# Fitting a Minibinder to a Site of Helix and Strand

How does a small protein hold on to a surface that is partly oily and partly polar? The site on our target, a DUF4416 domain-containing protein from Leptospira, sets a helical face beside a strand and mixes aromatic rings with hydroxyl groups, charges and backbone. A binder has to cover the nonpolar parts while offering new partners to any polar groups it takes away from water.

The target sequence is: MPQEILERPPGASFFLIVSYENEDTFFELKNLAEKKFSKIMYESILLPKWIPDETEREFAYPGRYTKVLSFKQRIHREEIVEKKKECLEFQILLQKKDLSVLLIPGYVTSHNIVITKSKDDFHRMYLFQGVFAETVYYFTRGVLQPLSSTQSYFKEKEVIYFFNTLRESYEFNKFKS

The starting minibinder, 63 residues long, is: MDFKRFLKLGVDEWMGSKLIKEYKADPDDLAVLKNFKFYDEDDNLVDPKEIVKLVKESVEEMQ

All structures here are computed, and every effect on binding is an estimate that no experiment has checked. Each step makes one substitution in the binder and compares the result with the parent, the best design up to that point.

## The target surface around Y161 and F162

What happens when E22H exchanges a glutamate in the binder's second helix for histidine? Predicted binding is reduced, and E22 stays. The glutamate hydrogen-bonds to target Y161, whereas histidine finds no lasting partner. Packing also disappears further along the helix, where binder E13 leaves target F172, and binder M15 and K18 leave target T165. The bond to Y161 may therefore help hold the whole helix in place.

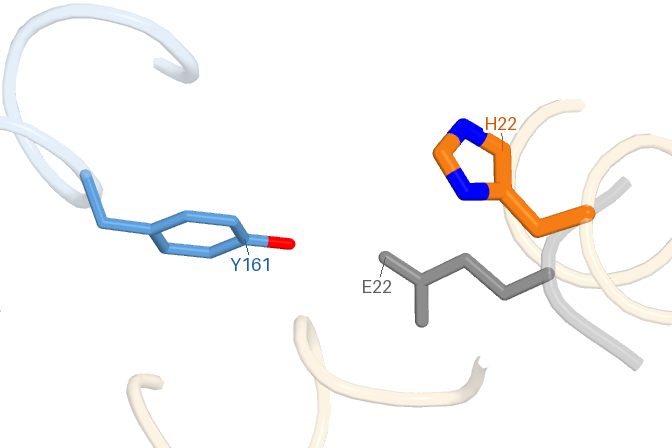
E22H near target Y161, with the old side chain in gray, the new one in orange and the target in blue. In every panel, a dashed line is a polar contact in that particular model; the description keeps to bonds found in a majority of the models.

What does an added hydroxyl do, when F36Y puts tyrosine in the loop after the binder's third helix? This variant scores below the parent. Binder F36 nestles among target Y42, Y161, F162 and T165. Tyrosine keeps those neighbors and adds a hydrogen bond to the backbone of F162. Next door, however, binder K37 stops packing against target E43 and comes near the like charge of target K67. The new bond may not repay that shift and the cost of taking a hydroxyl out of water.

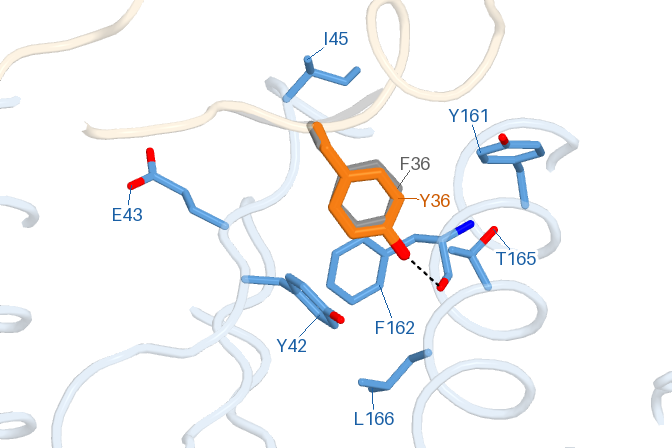
F36Y among target residues including Y42, Y161, F162 and T165.

And if F36V replaces the same ring with a short, branched side chain? The substitution is expected to reduce affinity. Valine reaches only target F162, giving up Y42, Y161 and T165, and binder K18 also loses its packing against T165. Being hydrophobic is apparently not enough here: the side chain has to span the space between the target's strand and helix.

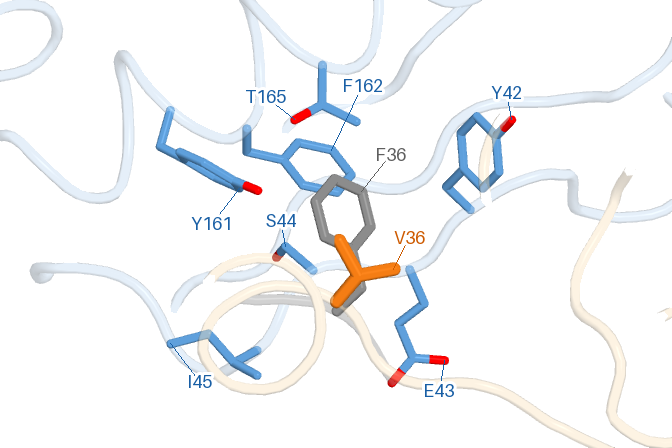
F36V, with target Y42, Y161, F162 and T165 among the surrounding residues.

## Around target F172 and Y42

How does the binder's second helix respond to W14R, which trades tryptophan for arginine? Predicted binding falls, so the parent stands. Tryptophan lays its broad ring against target E168, S169 and F172. One might imagine arginine pairing with E168, but the model gives no reliable placement for this variant. Loss of aromatic packing is a reasonable guess at the cause, with no new contacts to confirm it.

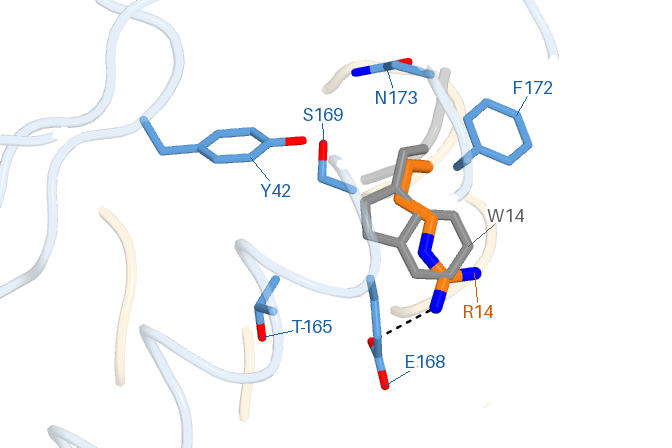
W14R beside target residues including E168, S169 and F172.

What follows from D12E, which keeps the charge of a binder loop residue and lengthens it by one methylene? The design scores far below the parent. Binder D12 both hydrogen-bonds to target Y42 and rests against it. The glutamate version cannot be positioned with confidence, so the structural cause is uncertain. Negative charge alone evidently does not suffice, and the reach of the side chain probably matters.

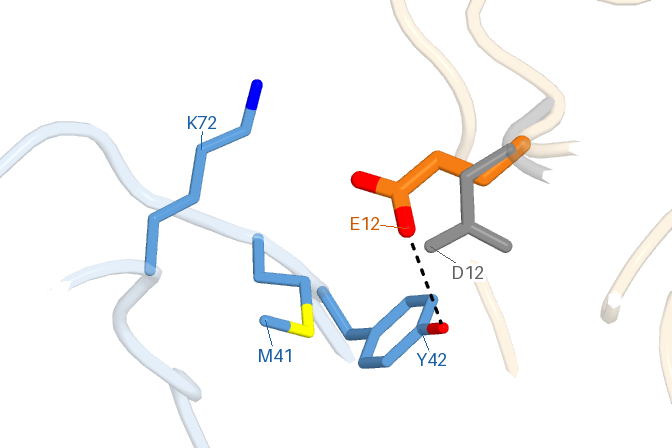
D12E shown with target M41, Y42 and K72.

Back at binder position 36, what comes of the double ring introduced by F36W? Predicted binding is greatly reduced, and phenylalanine is retained. Its seat among target Y42, Y161, F162 and T165 has no trustworthy counterpart in the tryptophan model. Taken with valine and tyrosine, the result suggests a space suited to a plain phenyl ring, with little tolerance for a change in size or polarity.

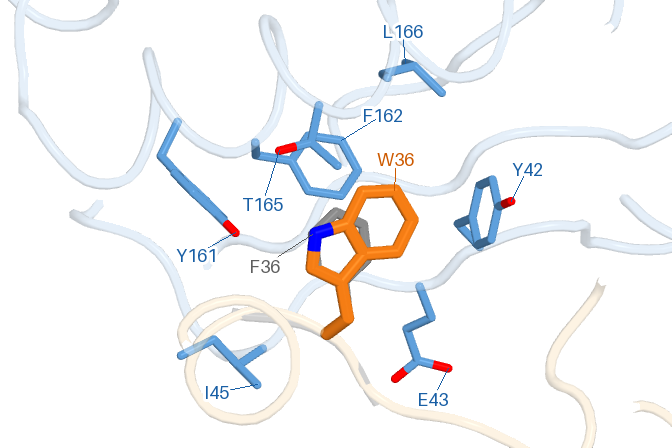
F36W amid target residues including Y42, Y161, F162 and T165.

## The binder's second and third helices

What about N35S, which shortens an asparagine in the binder's third helix to serine? Predicted binding is improved, and this design becomes the parent. Both residues make a backbone-to-backbone hydrogen bond with target I45 and lie against target Y161. The only change in contacts is that binder F36 no longer packs against Y161, which does not explain the gain. Perhaps a smaller side chain lets the two backbones meet with less strain.

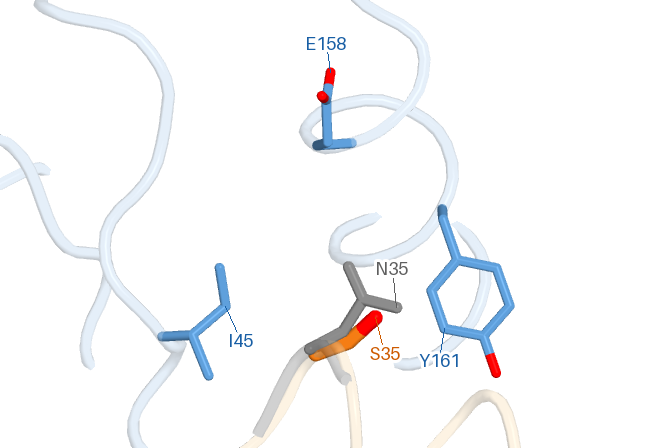
N35S next to target I45, E158 and Y161.

With S35 in place, how does M15Q fare, putting a polar amide where the second helix has methionine? It is expected to reduce affinity sharply. Glutamine lies against target Y42 just as methionine does, but the neighbors rearrange. Binder W14 gains contact with target T165 as binder K18 loses it, and binder E22 loses its hydrogen bond to target Y161. Similar length seems unable to make up for the loss of a nonpolar surface that seats the helix.

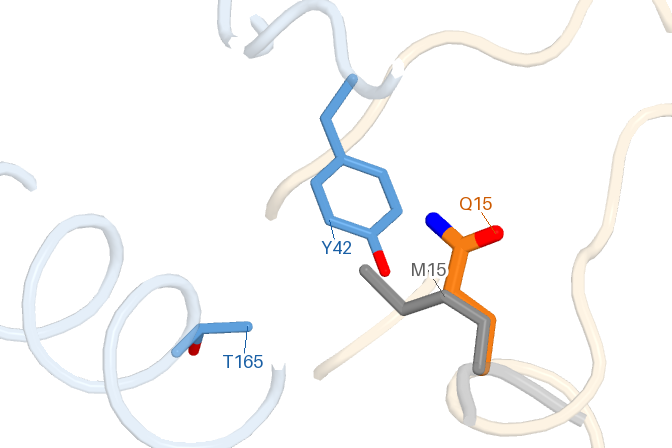
M15Q with target Y42 and T165.

Does the choice of positive side chain matter in K34R, on the binder's third helix? Predicted binding is essentially unchanged, and the parent keeps its lysine. Either residue only grazes target I45. A swap that preserves charge and flexibility at the margin of the interface presumably gives the target little to distinguish.

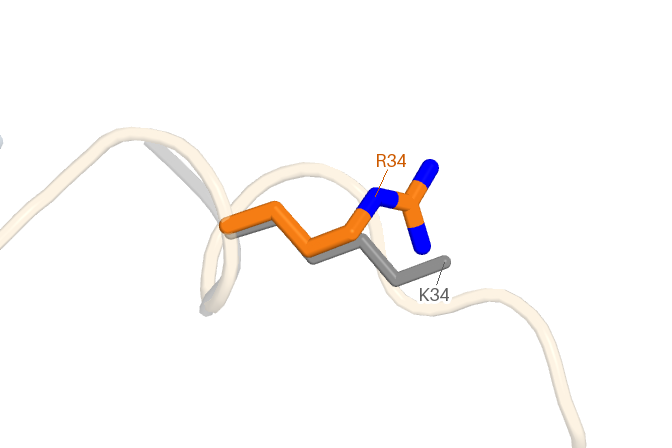
K34R on the binder, with no target residue near enough to be drawn.

What if K18I turns a lysine of the second helix into a branched hydrocarbon? This step scores far below the parent. Binder K18 does two jobs, packing against target T165 and forming a salt bridge with target E168. Isoleucine keeps no stable contact with the target, and the bond from binder E22 to target Y161 also goes. Lysine probably suits this spot because it combines a long nonpolar stem with a charged tip, while isoleucine lacks both the reach and the charge.

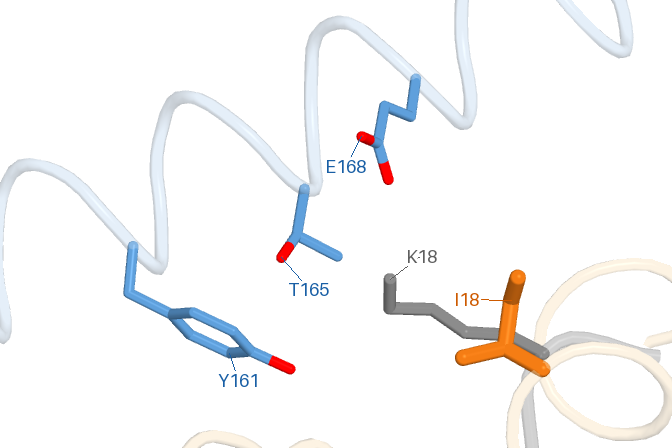
K18I alongside target Y161, T165 and E168.

How does an aromatic ring do at binder position 35, through S35F? Predicted binding drops steeply. Phenylalanine preserves the backbone bond to target I45 and the contact with target Y161, and it adds packing against target I45 and E158. Binder F36 even regains Y161. More contact thus need not mean a better design. The ring may crowd the backbone pairing or screen the carboxylate of E158 from water.

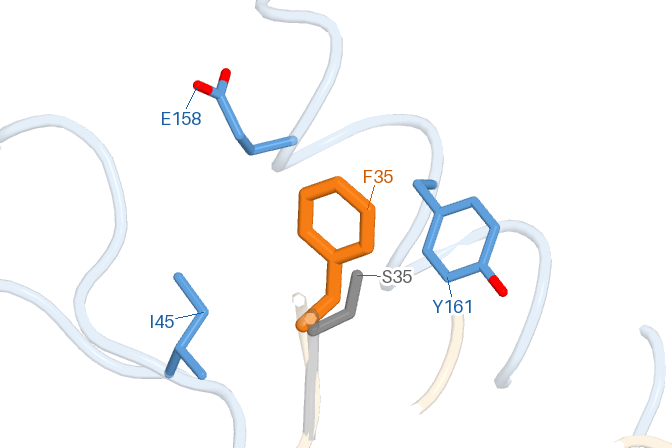
S35F among target I45, E158 and Y161.

One residue earlier, what is the effect of K34I, which replaces lysine with isoleucine? The variant scores below the parent and is set aside. Like lysine, isoleucine makes only glancing contact with target I45, so the interface offers no explanation. Since arginine is tolerated, this position may prefer a long, charged residue, either for its ease in water or because it fits a helix better than a side chain branched near the backbone.

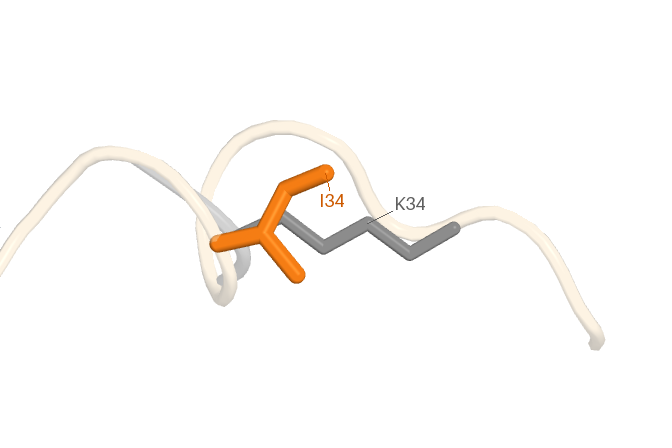
K34I on the binder, with no target residue within drawing range.

What does A31V bring, with its two extra methyl groups on the third helix? Predicted binding stays about the same, and alanine remains. Both side chains rest against target Y161, and no other contact changes. The position appears to have room for a little more bulk without any reward for filling it.

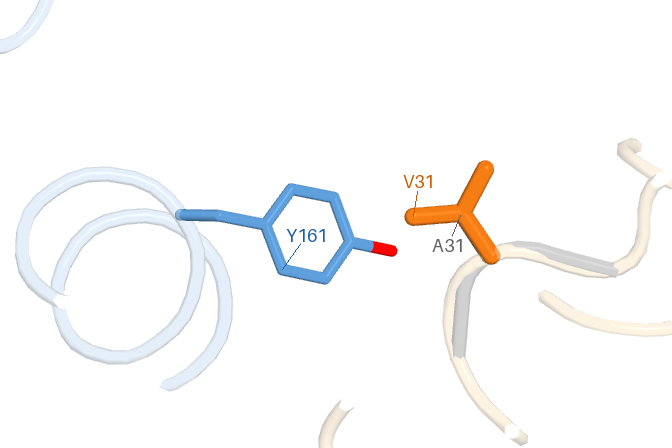
A31V beside target Y161.

Returning to the second helix, what happens when M15A leaves just a methyl group? A large loss of affinity is predicted. Alanine gives up methionine's contact with target Y42 and makes no steady replacement. Binder W14 picks up Y42 and T165 on the target, while binder K18 loses T165 and binder E22 loses its bond to target Y161. Much of this repeats the glutamine pattern, suggesting that position 15 needs both length and nonpolar character to keep its neighbors aligned.

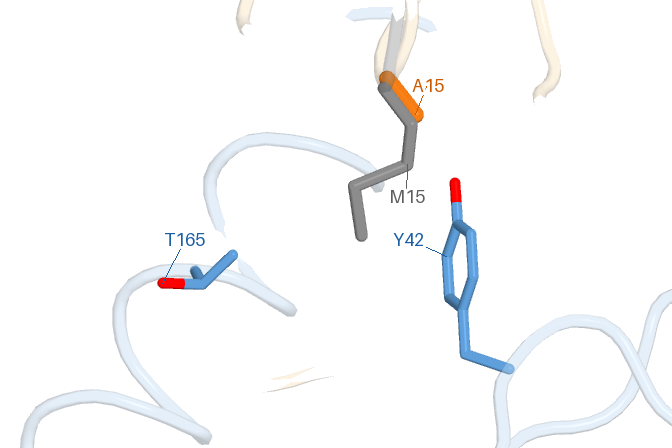
M15A shown with target Y42 and T165.

Where does S35M land, with a flexible, nonpolar chain in place of the binder's serine? It scores below the parent, so S35 is carried on. Methionine keeps the backbone bond to target I45 and the packing against target Y161, and like phenylalanine it adds contact with target I45 and E158. Its flexibility may explain why it costs less than the ring. Serine now outranks asparagine, methionine and phenylalanine, which points to small size as the useful property.

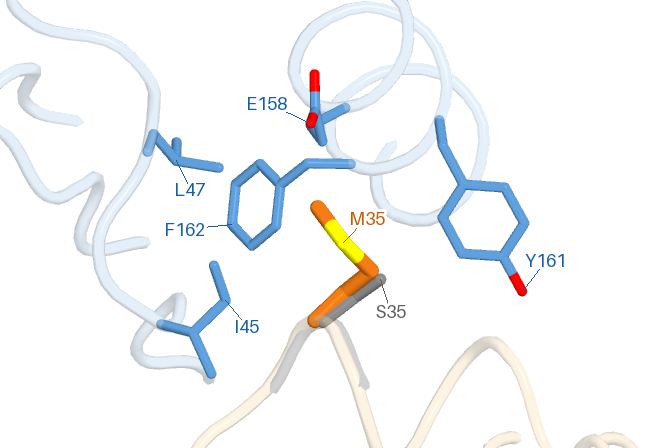
S35M near target residues including I45, E158 and Y161.

## Binder positions 12 and 14

What results from W14K, which places a lysine opposite the target's helical face? Predicted binding is reduced. Lysine still lies along target E168 and F172, but it loses tryptophan's contact with target S169 and forms no salt bridge with E168. Binder K18 gains contact with target Y161, without rescuing the design. As with arginine, the likely lesson is that this patch favors a flat, nonpolar surface over a flexible cation.

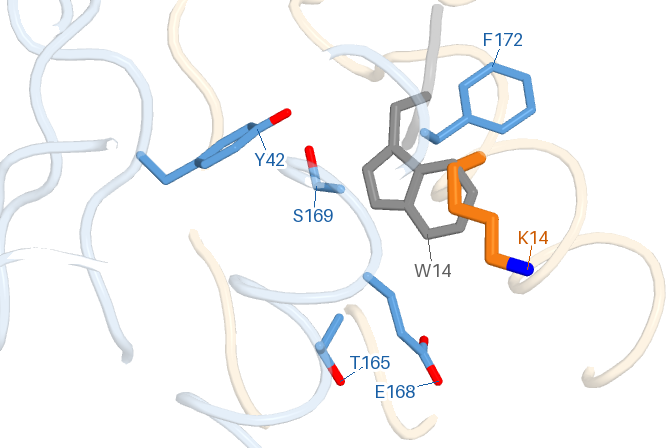
W14K facing target residues including E168, S169 and F172.

In the nearby binder loop, how does D12H compare, with an imidazole in place of the carboxylate? It is expected to reduce affinity greatly. Histidine packs against target M41 and Y42 and hydrogen-bonds to the backbone of M41, but aspartate's hydrogen bond to Y42 is gone. Binder W14 also comes to touch target T165. These new contacts seem a poor exchange for the particular pairing of a short carboxylate with the tyrosine.

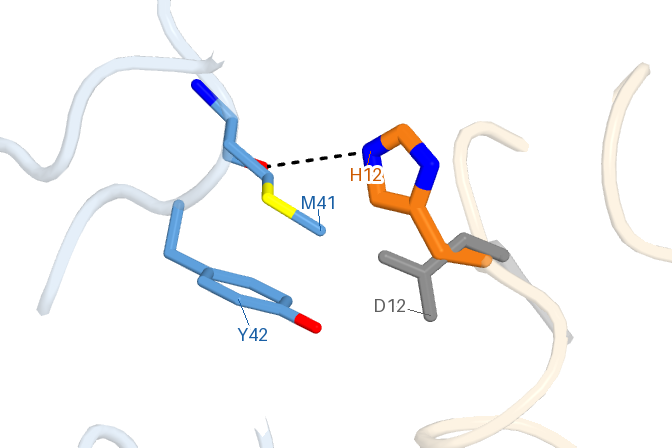
D12H with target M41 and Y42.

What does W14F do, taking the binder's side chain from two fused rings to one? This design scores far above the parent and takes its place. Phenylalanine keeps target E168, S169 and F172 and adds target T165. Tryptophan also reaches T165 in several lower-ranked variants, so that contact alone is no guarantee. Given the lysine and arginine results, a plausible reading is that the patch favors an aromatic ring, and that the compact one settles more comfortably against the helix.

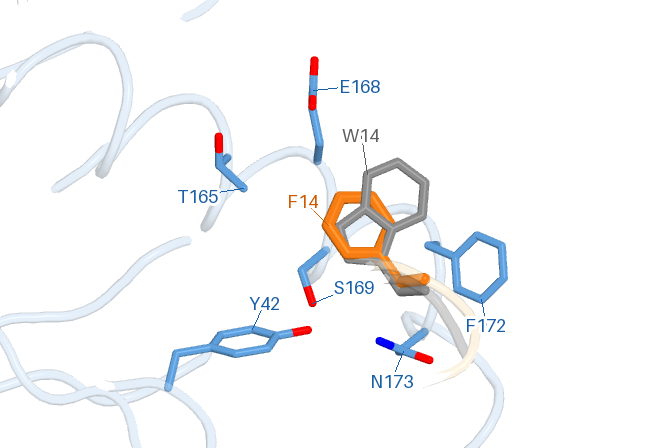
W14F against target residues including T165, E168, S169 and F172.

On this new parent, what is the effect of D12S, which offers a hydroxyl in place of the loop's carboxylate? Predicted binding is reduced, and D12 stays. Serine still hydrogen-bonds to target Y42 but no longer packs against it. Keeping the bond may be why the penalty is milder than for histidine, although the parents differ. Of the residues tried here, only aspartate is seen to both bond to Y42 and lie against it.

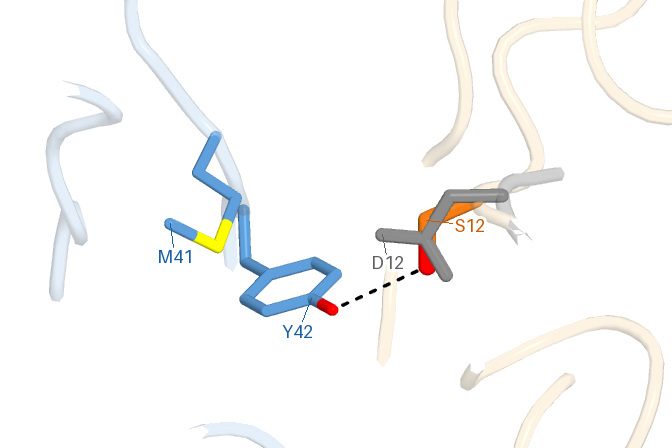
D12S next to target M41 and Y42.

## The whole interface

The best design of the series carries N35S and W14F, and its predicted binding is far better than that of the starting design.

Its sequence is: MDFKRFLKLGVDEFMGSKLIKEYKADPDDLAVLKSFKFYDEDDNLVDPKEIVKLVKESVEEMQ

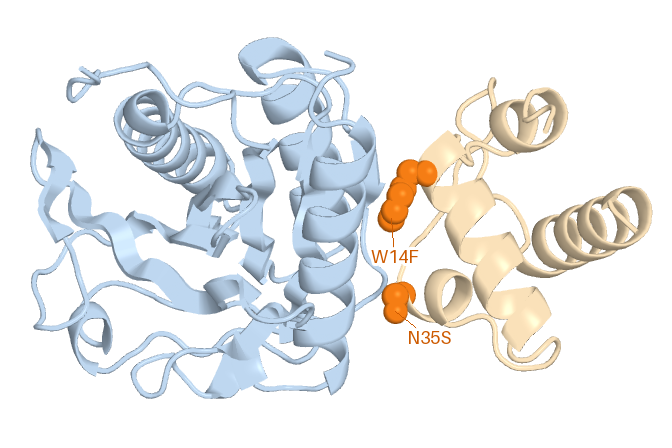
The whole complex, with the target in pale blue, the binder in pale orange and the substituted side chains F14 and S35 as orange spheres.

So what does this target want from a binder? In this confidently modeled interface, the predictions favor nonpolar side chains of well-matched size. Binder F14 covers target T165, E168, S169 and F172, while binder F36 spans target Y42, F162 and T165. Binder M15 supplies a long, nonpolar chain against target Y42 and T165.

Around that core, the predictions favor polar groups with the reach to meet specific partners: binder D12 for target Y42, binder K18 for target E168, and binder E22 for target Y161. Along the target's strand and the adjoining loop, binder K37 and S35 pair their backbones with target E43 and I45 respectively, and a small side chain is preferred at 35. The model also shows hydrogen bonds from binder Y39 to target E43 and from the backbone of binder V32 to target Y161, plus a salt bridge between binder E13 and target K176, though no step tests these directly. Binder position 31 accepts alanine or valine, and position 34 accepts lysine or arginine.

In the binder, the predictions disfavor positive side chains at 14, a short or polar residue at 15, bulk at 35, and isoleucine in place of the lysine at 18 or 34. They also disfavor every tested replacement of D12, E22 and F36. Across this site, they reward a side chain that fits its place over one that merely touches more of the target.